The starting design is an 88-residue minibinder that lies against its target, a CRAL-TRIO domain-containing protein from butterflies (Papilionoidea), mainly through its second and third helices. All structures and binding outcomes here are computed, and none is measured.

Target sequence: MASVLINLVSGDIFLLRFAHSCFYDVEKAKKAMEVFFSIRGSSPELLNNRDPNSPHMQKILSIINIDLYRSASSNRWLWFWQINDPGLEKYEYILDVKLFFLSTDAHFLDVDEISDEDIVVLDVKDITLKYLTKINLSIQRKLSKYQDEGMPIRLKQIHVVNAPPFIDKIYSVIKPFVKKEIIEMIHFHPPKSDTLHKYINKEDLPLEYGGTRPSLSERKKETLELFARHRDTLMREDLWRPSKANSSTEVGSFRTLAID

Starting design: MKLEKLAQIFLRIADQYDGGDEDDADARFFLTIAGVLLELFLDDDDDGDDDDDDDDVDDEELRDVLISIVKKYGDDEDADEVREVFKE

This is the structural model for those sequences.
């Protein structure tokens, strides 16, 4: 049955996300779709075996709180990623990245809206130097390429909150390895600072960041319900890692639909 | 000094990774990171003044990260050398 694939890959909203994120530049949108499918096709370790009820996904879900929602006052999507793992005892980099793909896929299945800007908030309170022993650079290169060149979003800001003092020092060292466009988007907010609200209205912030929305831990139930609503589709590995022929067909269909 | 001993270990390991493939590039990246961690966070004083309370990295955490890198790109003897330097 191809109906879900048609909705995911060739539906009006799916194609429009790429057109919008690329400012309706057909060649850029085509290249973004090619990257989107190419990374997925080559990444069974990130896209297969991601049942939200599985022990390994439950493990990473037990330490990461996520929420994705539209700003109440503007056409912006807010992406929250909060790690709660003192000592990094349970954290696994590949599961974190797998959860990124799972949650963004569930989000795009669930909403029929397209935002003008995407804002990311990363809570790194529990990140320590041990994180360096967890990183897989091969997976990081895939994730970076996917996020930078394949995702159909307009990333505008990345907020790193609750950053321990060593993070600033480490960032200075790794900065040459980060794309200039990403460097310009990054904002650091030390623990107990009140600077995040200069970028994100308090009505859009969870309680733990000085806002009026429910905490990310309270919102966990909604995230799990999102995964449950789309579980059967999320588990269809053939849909998320399409064949080369299907990828080429969807890119061709996009060229037909694009308006310039 | 701890810094010199550790620097010699990491330089010796780094000499083994001079190729152009991704594995050698990854090794050089993490060995470079190890050198920077030593320079930024190693407390090499014998009886140093302990006023670094805002430095949230201690010697045990630094040691464990360095050993992890050495186990991946060096050998068990290299890891034992690192452990011995931190016992001083």
């Amino acid at each position: 049955m191809a109906s879900v694939l048609i909705n995911l890959v060739s539906g009006d909203i799916f194609l429009l996300r790429f057109a919008h994120s690329c400012f309706y530049d057909v060649e850029k949108a085509k290249k973004a779709m090619e990257v989107f499918f190419s990374i997925r096709g080559s990444s069974p370790e990130l896209l297969n075996n991601r049942d939200p009820n599985s022990p390994h996904m439950q493990k990473i879900l037990s330490i990461i709180n996520i929420d994705l929602y539209r700003s109440a006052s503007s056409n912006r999507w807010l992406w929250f990623w909060q790690i709660n793992d003192p000592g990094l005892e349970k954290y696994e980099y590949i599961l974190d990245v797998k959860l990124f793909f799972l949650s963004t896929d569930a989000h795009f299945l669930d909403v029929d809206e397209i935002s003008d800007e995407d804002i990311v908030v990363l809570d790194v309170k529990d990140i320590t130097l041990k994180y360096l022993t967890k990183i897989n650079l091969s997976i990081q290169r895939k994730l970076s390429k996917y996020q930078d060149e394949g995702m159909p979003i307009r990333l505008k800001q990345i907020h790193v909150v609750n950053a321990p003092p060593f993070i600033d020092k480490i960032y200075s060292v790794i900065k040459p390895f980060v794309k200039k466009e990403i460097i310009e988007m990054i904002h650091f907010h030390p623990p107990k600072s009140d600077t995040l609200h200069k970028y994100i209205n308090k009505e859009d912030l969870p309680l733990e960041y000085g806002g009026t929305r429910p905490s990310l831990s309270e919102r966990k139930k909604e995230t799990l319900e999102l995964f449950a609503r789309h579980r059967d589709t999320l588990m269809r590995e053939d849909l998320w890692r399409p064949s080369k022929a299907n990828s080429s067909t969807e890119v061709g269909s996009f060229r037909t639909l694009a308006i310039d | 000094m701890k810094l010199e001993k550790l620097a010699q270990i990491f330089l010796r390991i780094a000499d083994q990774y001079d190729g152009g493939d991704e594995d050698d590039a990854d090794a050089r990246f993490f060995l470079t990171i190890a050198g920077v961690l030593l320079e930024l966070f190693l407390d090499d004083d014998d009886d140093g003044d302990d006023d670094d309370d805002d430095d949230d990295v201690d010697d045990e955490e630094l040691r464990d990260v360095l050993i992890s890198i050495v186990k991946k790109y060096g050998d068990d003897e290299d890891a034992d050398e690192v452990r011995e330097v931190f016992k001083e």

On the binder's helix 2, F29, F30, V36, L37, L40 and F41 cover a largely nonpolar target surface that includes L129, L132, L137, F166 and V173, while E22 and D26 form salt bridges with the target's R141. Helix 3 meets the target around T128, L129 and T133. Each step mutates the baseline, meaning the best binder so far, and is judged against it.

## Step 1: F30Y and L37M

Both mutations fall in helix 2, where F30 rests on the target's L137 and L37 on its L129 and L132. The variant is expected to be a much weaker binder. It has no reliable modelled placement, so contacts cannot show whether the added hydroxyl, the more flexible methionine or their combination is responsible.

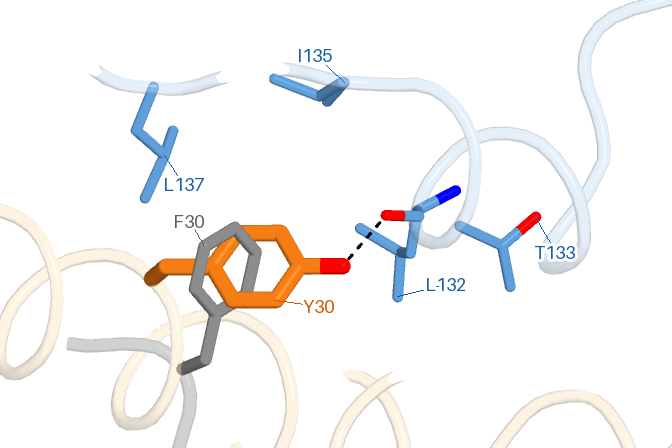
F30Y near the target's L132, T133, I135 and L137, with the old side chain gray, the new one orange and target residues blue. In every panel, a dashed line is a polar contact in that particular model; a bond that most other predictions lack is treated as absent in the text.

## Step 2: D56R

D56, in a binder loop, only grazes the target's P164, P165 and F166. Reversing its charge leaves predicted binding about the same, and the baseline stands. R56 finds no lasting partner, which suggests that this position contributes little.

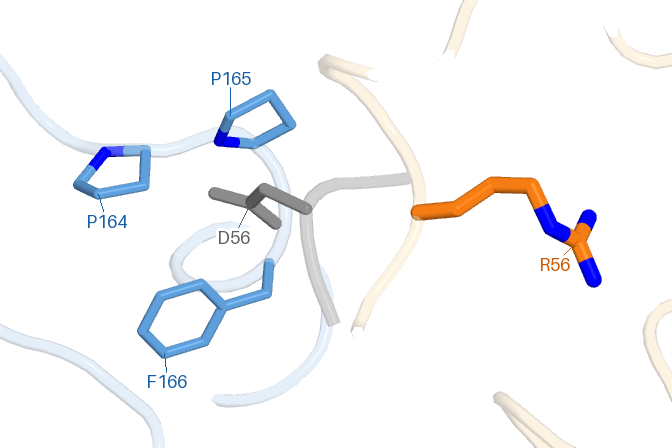
D56R with the target's P164, P165 and F166.

## Step 3: I33A and L37M

I33, on helix 2, brushes the target's L132, V173 and I174, while L37 lies against its L129 and L132. A far weaker binder is expected, again with no dependable placement. Both rejected pairs contain L37M, so methionine may suit the starting arrangement poorly, but neither tests it alone.

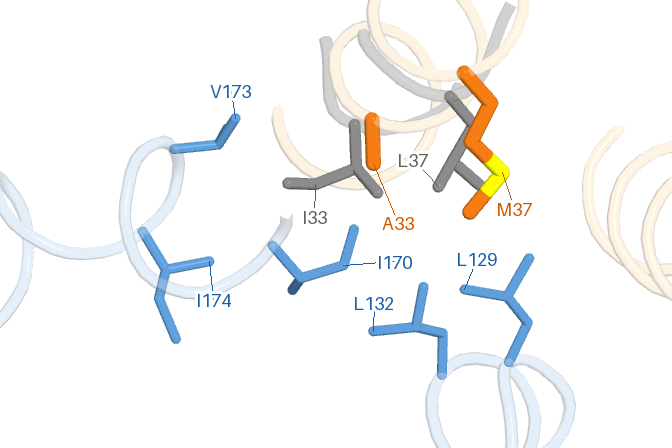
L37M and I33A, laid onto the earlier design's pose, with the target's L129, L132, I170, V173 and I174.

## Step 4: F29K and I33A

This step pairs the same trimming of I33 with replacement of F29, which leans on the target's L137. The result is expected to be a stronger binder and becomes the baseline.

The binder shifts on the target. K29 now lies against the target's P176 and F177, and A33 sits on its V173. The binder's F30 gains the target's V173 and F177, while V36 loses V173 and L37 loses L132. The small alanine may let the helix settle differently, with lysine's hydrocarbon stem covering the proline and aromatic ring, but the credit belongs to the pair.

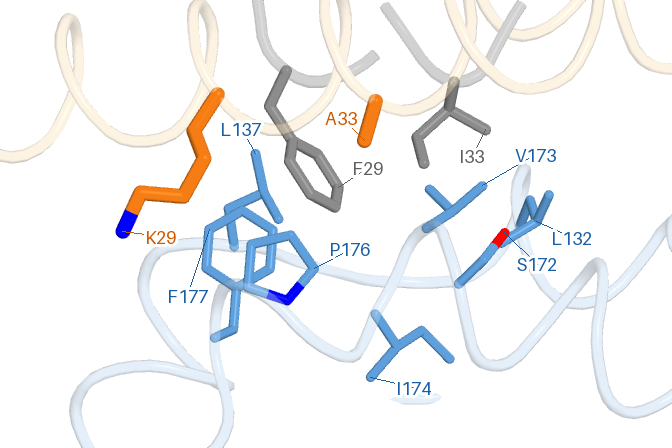
F29K and I33A with the target's L132, L137, S172, V173, I174, P176 and F177.

## Step 5: A34F and K72R

A34, on helix 2, scarcely reaches the target's V173, and K72, on helix 3, hydrogen-bonds to the backbone of its I135. Together the mutations give a design expected to bind more strongly, and both are carried forward.

F34 contacts the target's L132 and V173, plausibly filling space that alanine leaves empty. R72 hydrogen-bonds to the target backbone at both T133 and I135, as its broad guanidinium group allows. The binder's I69 also gains the target's T133, although D44 loses a salt bridge to the target's K169. Either mutation, or both, could account for the gain.

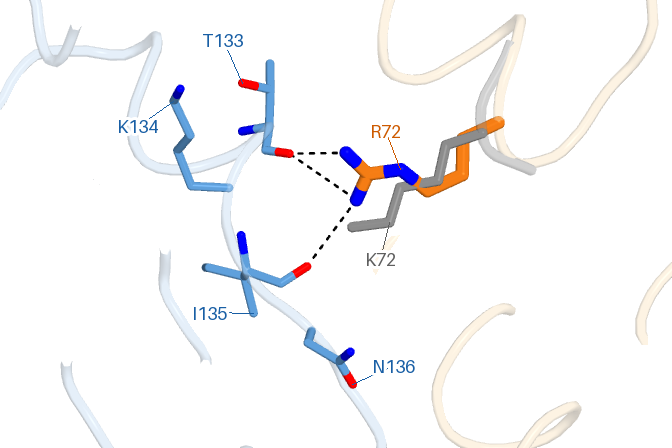
K72R with the target's T133, K134, I135 and N136.

## Step 6: L37M

In the current baseline, L37 rests against the target's K169 and V173. With methionine here, the design is expected to be a stronger binder, and it takes over as the baseline.

M37 keeps the same partners, while the binder's L40 and D44 regain the target's K169 and F30 loses the target's L132. An unbranched side chain may let this end of helix 2 seat better. The contrast with steps 1 and 3 suggests that methionine's value depends on its surroundings, which have since shifted.

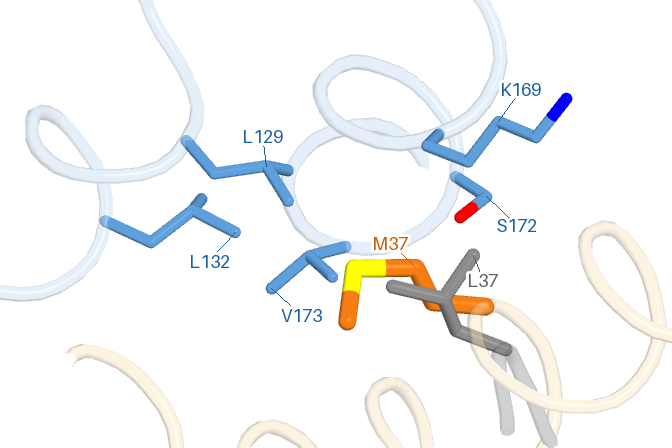
L37M with the target's L129, L132, K169, S172 and V173.

## Step 7: D56G

The loop residue D56 now has no persistent target contact. Removing its side chain makes no appreciable difference to expected binding, so the baseline stays. G56 just skims the target's F166. As with arginine, the interface seems indifferent to the choice.

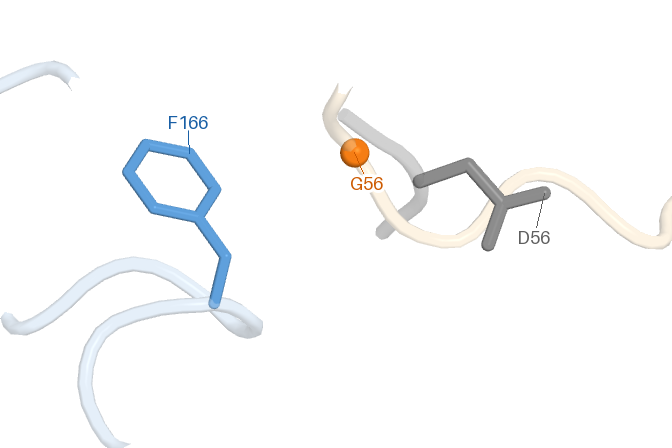
D56G beside the target's F166.

## Step 8: D44E

D44, on helix 2, forms a salt bridge with the target's K169. The longer acid is expected to bind about equally well and is not adopted. E44 keeps the bridge but comes close to the target's negatively charged D168, which may offset any benefit of extra reach.

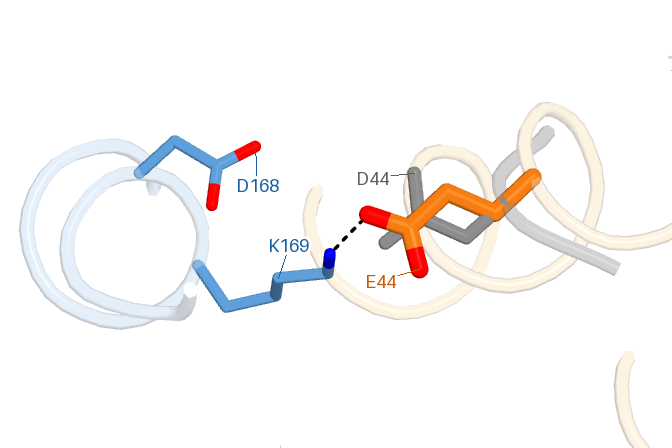
D44E with the target's D168 and K169.

## Step 9: V85I

V85 lies in helix 4 and has no regular contact with the target. Predicted binding is essentially unchanged, and valine stays. Isoleucine finds no partner either, so its extra carbon presumably adds nothing to the interface.

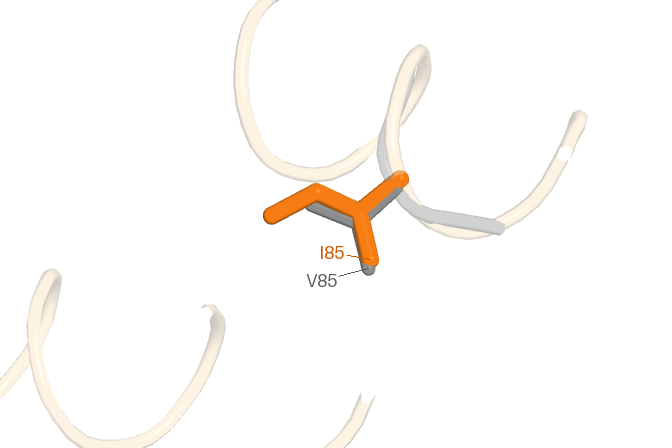
V85I, with no target residue close enough to be drawn.

## Step 10: F30Y and F41L

F30 now sits among the target's I135, L137, V173 and F177, and F41, farther along helix 2, touches its L129 and K169. The variant is expected to be neither stronger nor weaker, and the baseline is retained.

Y30 loses the target's I135 but hydrogen-bonds to the backbone of its L132. L41 keeps only the target's K169, which the binder's L40 loses. Gains and losses may cancel, or each may be minor. In this setting, tyrosine appears tolerable at position 30.

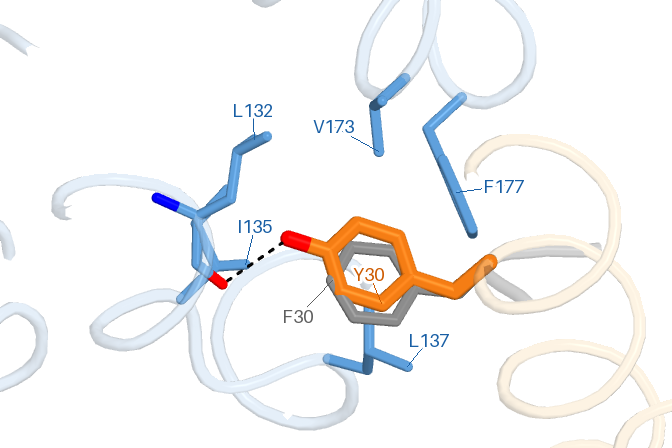
F30Y with the target's L132, I135, L137, V173 and F177.

## Step 11: G19E

G19 occupies a binder loop with no sustained target contact. Glutamate here is expected to leave binding much as it is, and is not kept. E19 also makes no lasting contact, so its charge probably has nothing to act on.

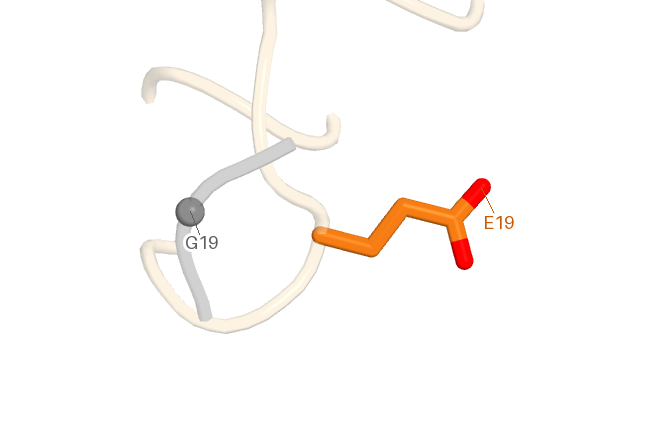
G19E, with the old binder laid onto the new pose and no target residue close enough to be drawn.

## Step 12: A27F and M37E

On helix 2, A27 lightly touches the target's L137, and M37 lies against its K169 and V173. This pair is expected to make a much weaker binder and is dropped. No trustworthy placement emerges. A bulky ring at position 27 might crowd the interface, and a carboxylate at 37 might be costly to bury beside valine, even with a lysine nearby.

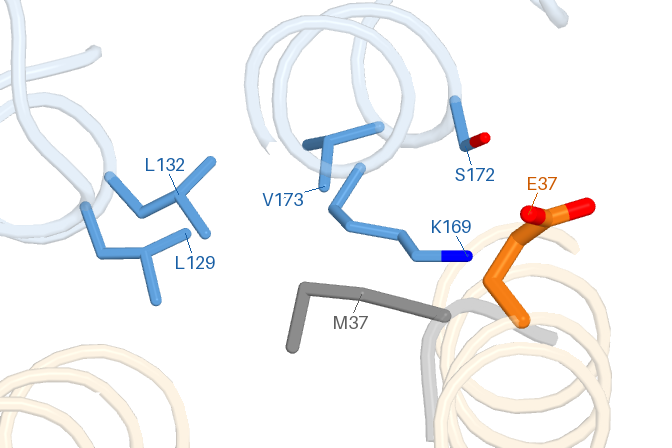
M37E with the target's L129, L132, K169, S172 and V173.

## Step 13: F30Y and F34T

F30 contacts the target's I135, L137, V173 and F177, and F34 covers its L132 and V173. The variant is expected to be a weaker binder, so both phenylalanines stay.

Y30 makes the same contacts as in step 10, but T34 loses the target's L132 and hardly reaches its V173. Since tyrosine is tolerated in that earlier pair, the likelier cause is the loss of nonpolar bulk at position 34, though F34T is not tested alone.

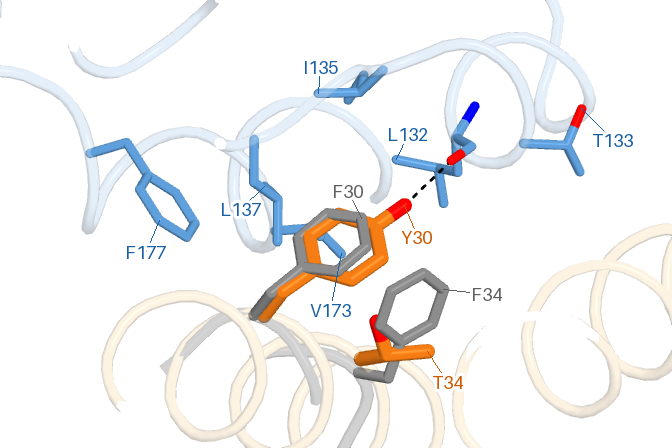
F30Y and F34T with the target's L132, T133, I135, L137, V173 and F177.

## Step 14: A27R and K29P

A27 is in slight contact with the target's L137, and K29 lies across its P176 and F177. Expected binding is far weaker, and the baseline holds. Without a credible placement, the cause is uncertain. Proline lacks the backbone NH that a helix needs and may distort helix 2, while arginine, like phenylalanine in step 12, may be too large for position 27.

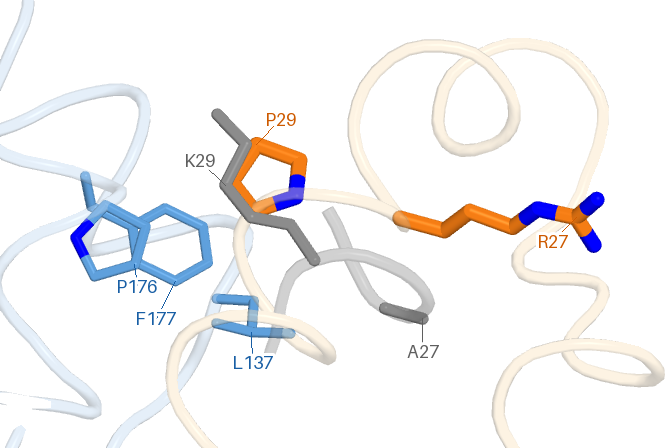
K29P and A27R, laid onto the earlier design's pose, with the target's L137, P176 and F177.

## Step 15: D54V and E88S

D54, in a loop, and E88, at the binder's C-terminus, have no stable target contacts. The variant is expected to be a comparable binder and is not carried forward. Neither replacement engages the target, suggesting that these charges are incidental to recognition.

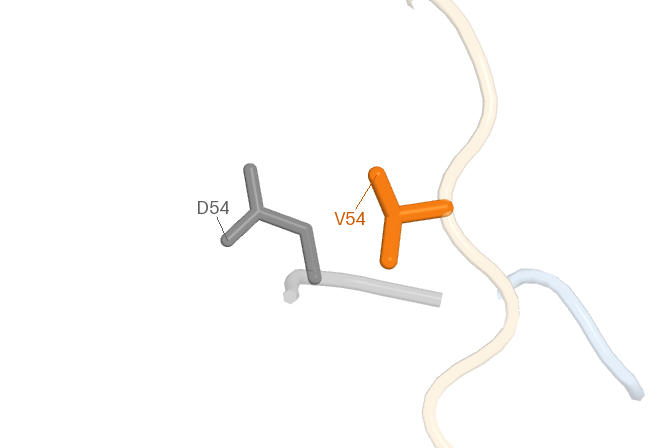
D54V, with the old binder laid onto the new pose and no target residue close enough to be drawn.

## Step 16: K29A and F30D

K29 covers the target's P176 and F177, next to F30 in its cluster of target residues I135, L137, V173 and F177. A much weaker binder is expected, and neither mutation is kept.

A29 merely grazes the target's R141. D30 retains only L137 from the cluster and forms a salt bridge with R141, which the binder's D23 loses. The new ion pair probably cannot repay the lost nonpolar contact, though the two mutations' shares cannot be separated.

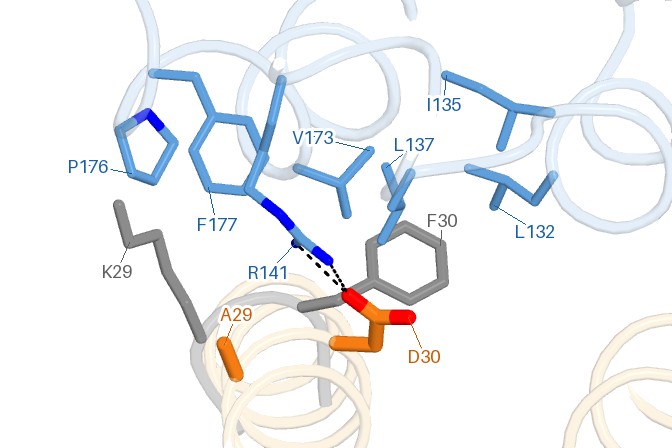
F30D and K29A with the target's L132, I135, L137, R141, V173, P176 and F177.

## What the target wants

The best design is the baseline from step 6, carrying F29K, I33A, A34F, L37M and K72R. Its modelled interface is well defined, and it is expected to be a far stronger binder than the starting design.

Final design: MKLEKLAQIFLRIADQYDGGDEDDADARKFLTAFGVMLELFLDDDDDGDDDDDDDDVDDEELRDVLISIVKRYGDDEDADEVREVFKE

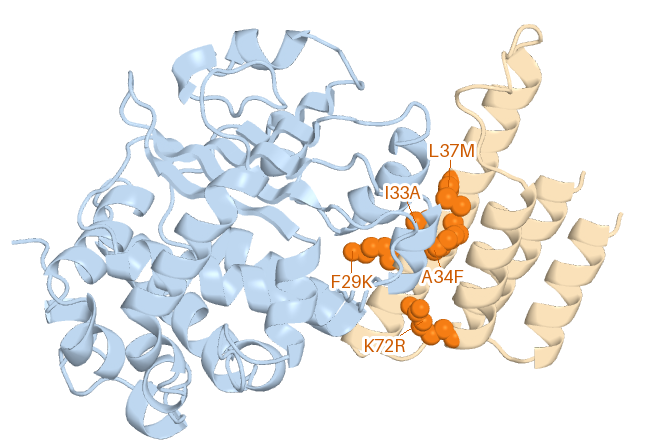
The final complex, with the target pale blue, the binder pale orange and side chains that differ from the start as orange spheres.

The predictions favor a nonpolar face on helix 2, centered on the target's V173. That means an aromatic ring at binder position 30 against the target's L137 and F177, a large hydrophobe at 34 against its L132, and, in the shifted pose, methionine at 37. Lysine at 29, over the target's P176 and F177, is favored together with a small residue at 33.

Polar contacts frame this face. The binder's E22, D23 and D26 pair with the target's R141, and either acid at position 44 pairs with its K169. On helix 3, E61 and R72 hydrogen-bond to the target's 128–135 stretch, while V65, S68 and I69 surround its T133. The substitutions tried at binder positions 19, 54, 56, 85 and 88 make little predicted difference.

On the evidence of paired mutations, the predictions favor avoiding acids at binder positions 30 and 37, a small polar residue at 34, bulky side chains at 27 and proline within helix 2.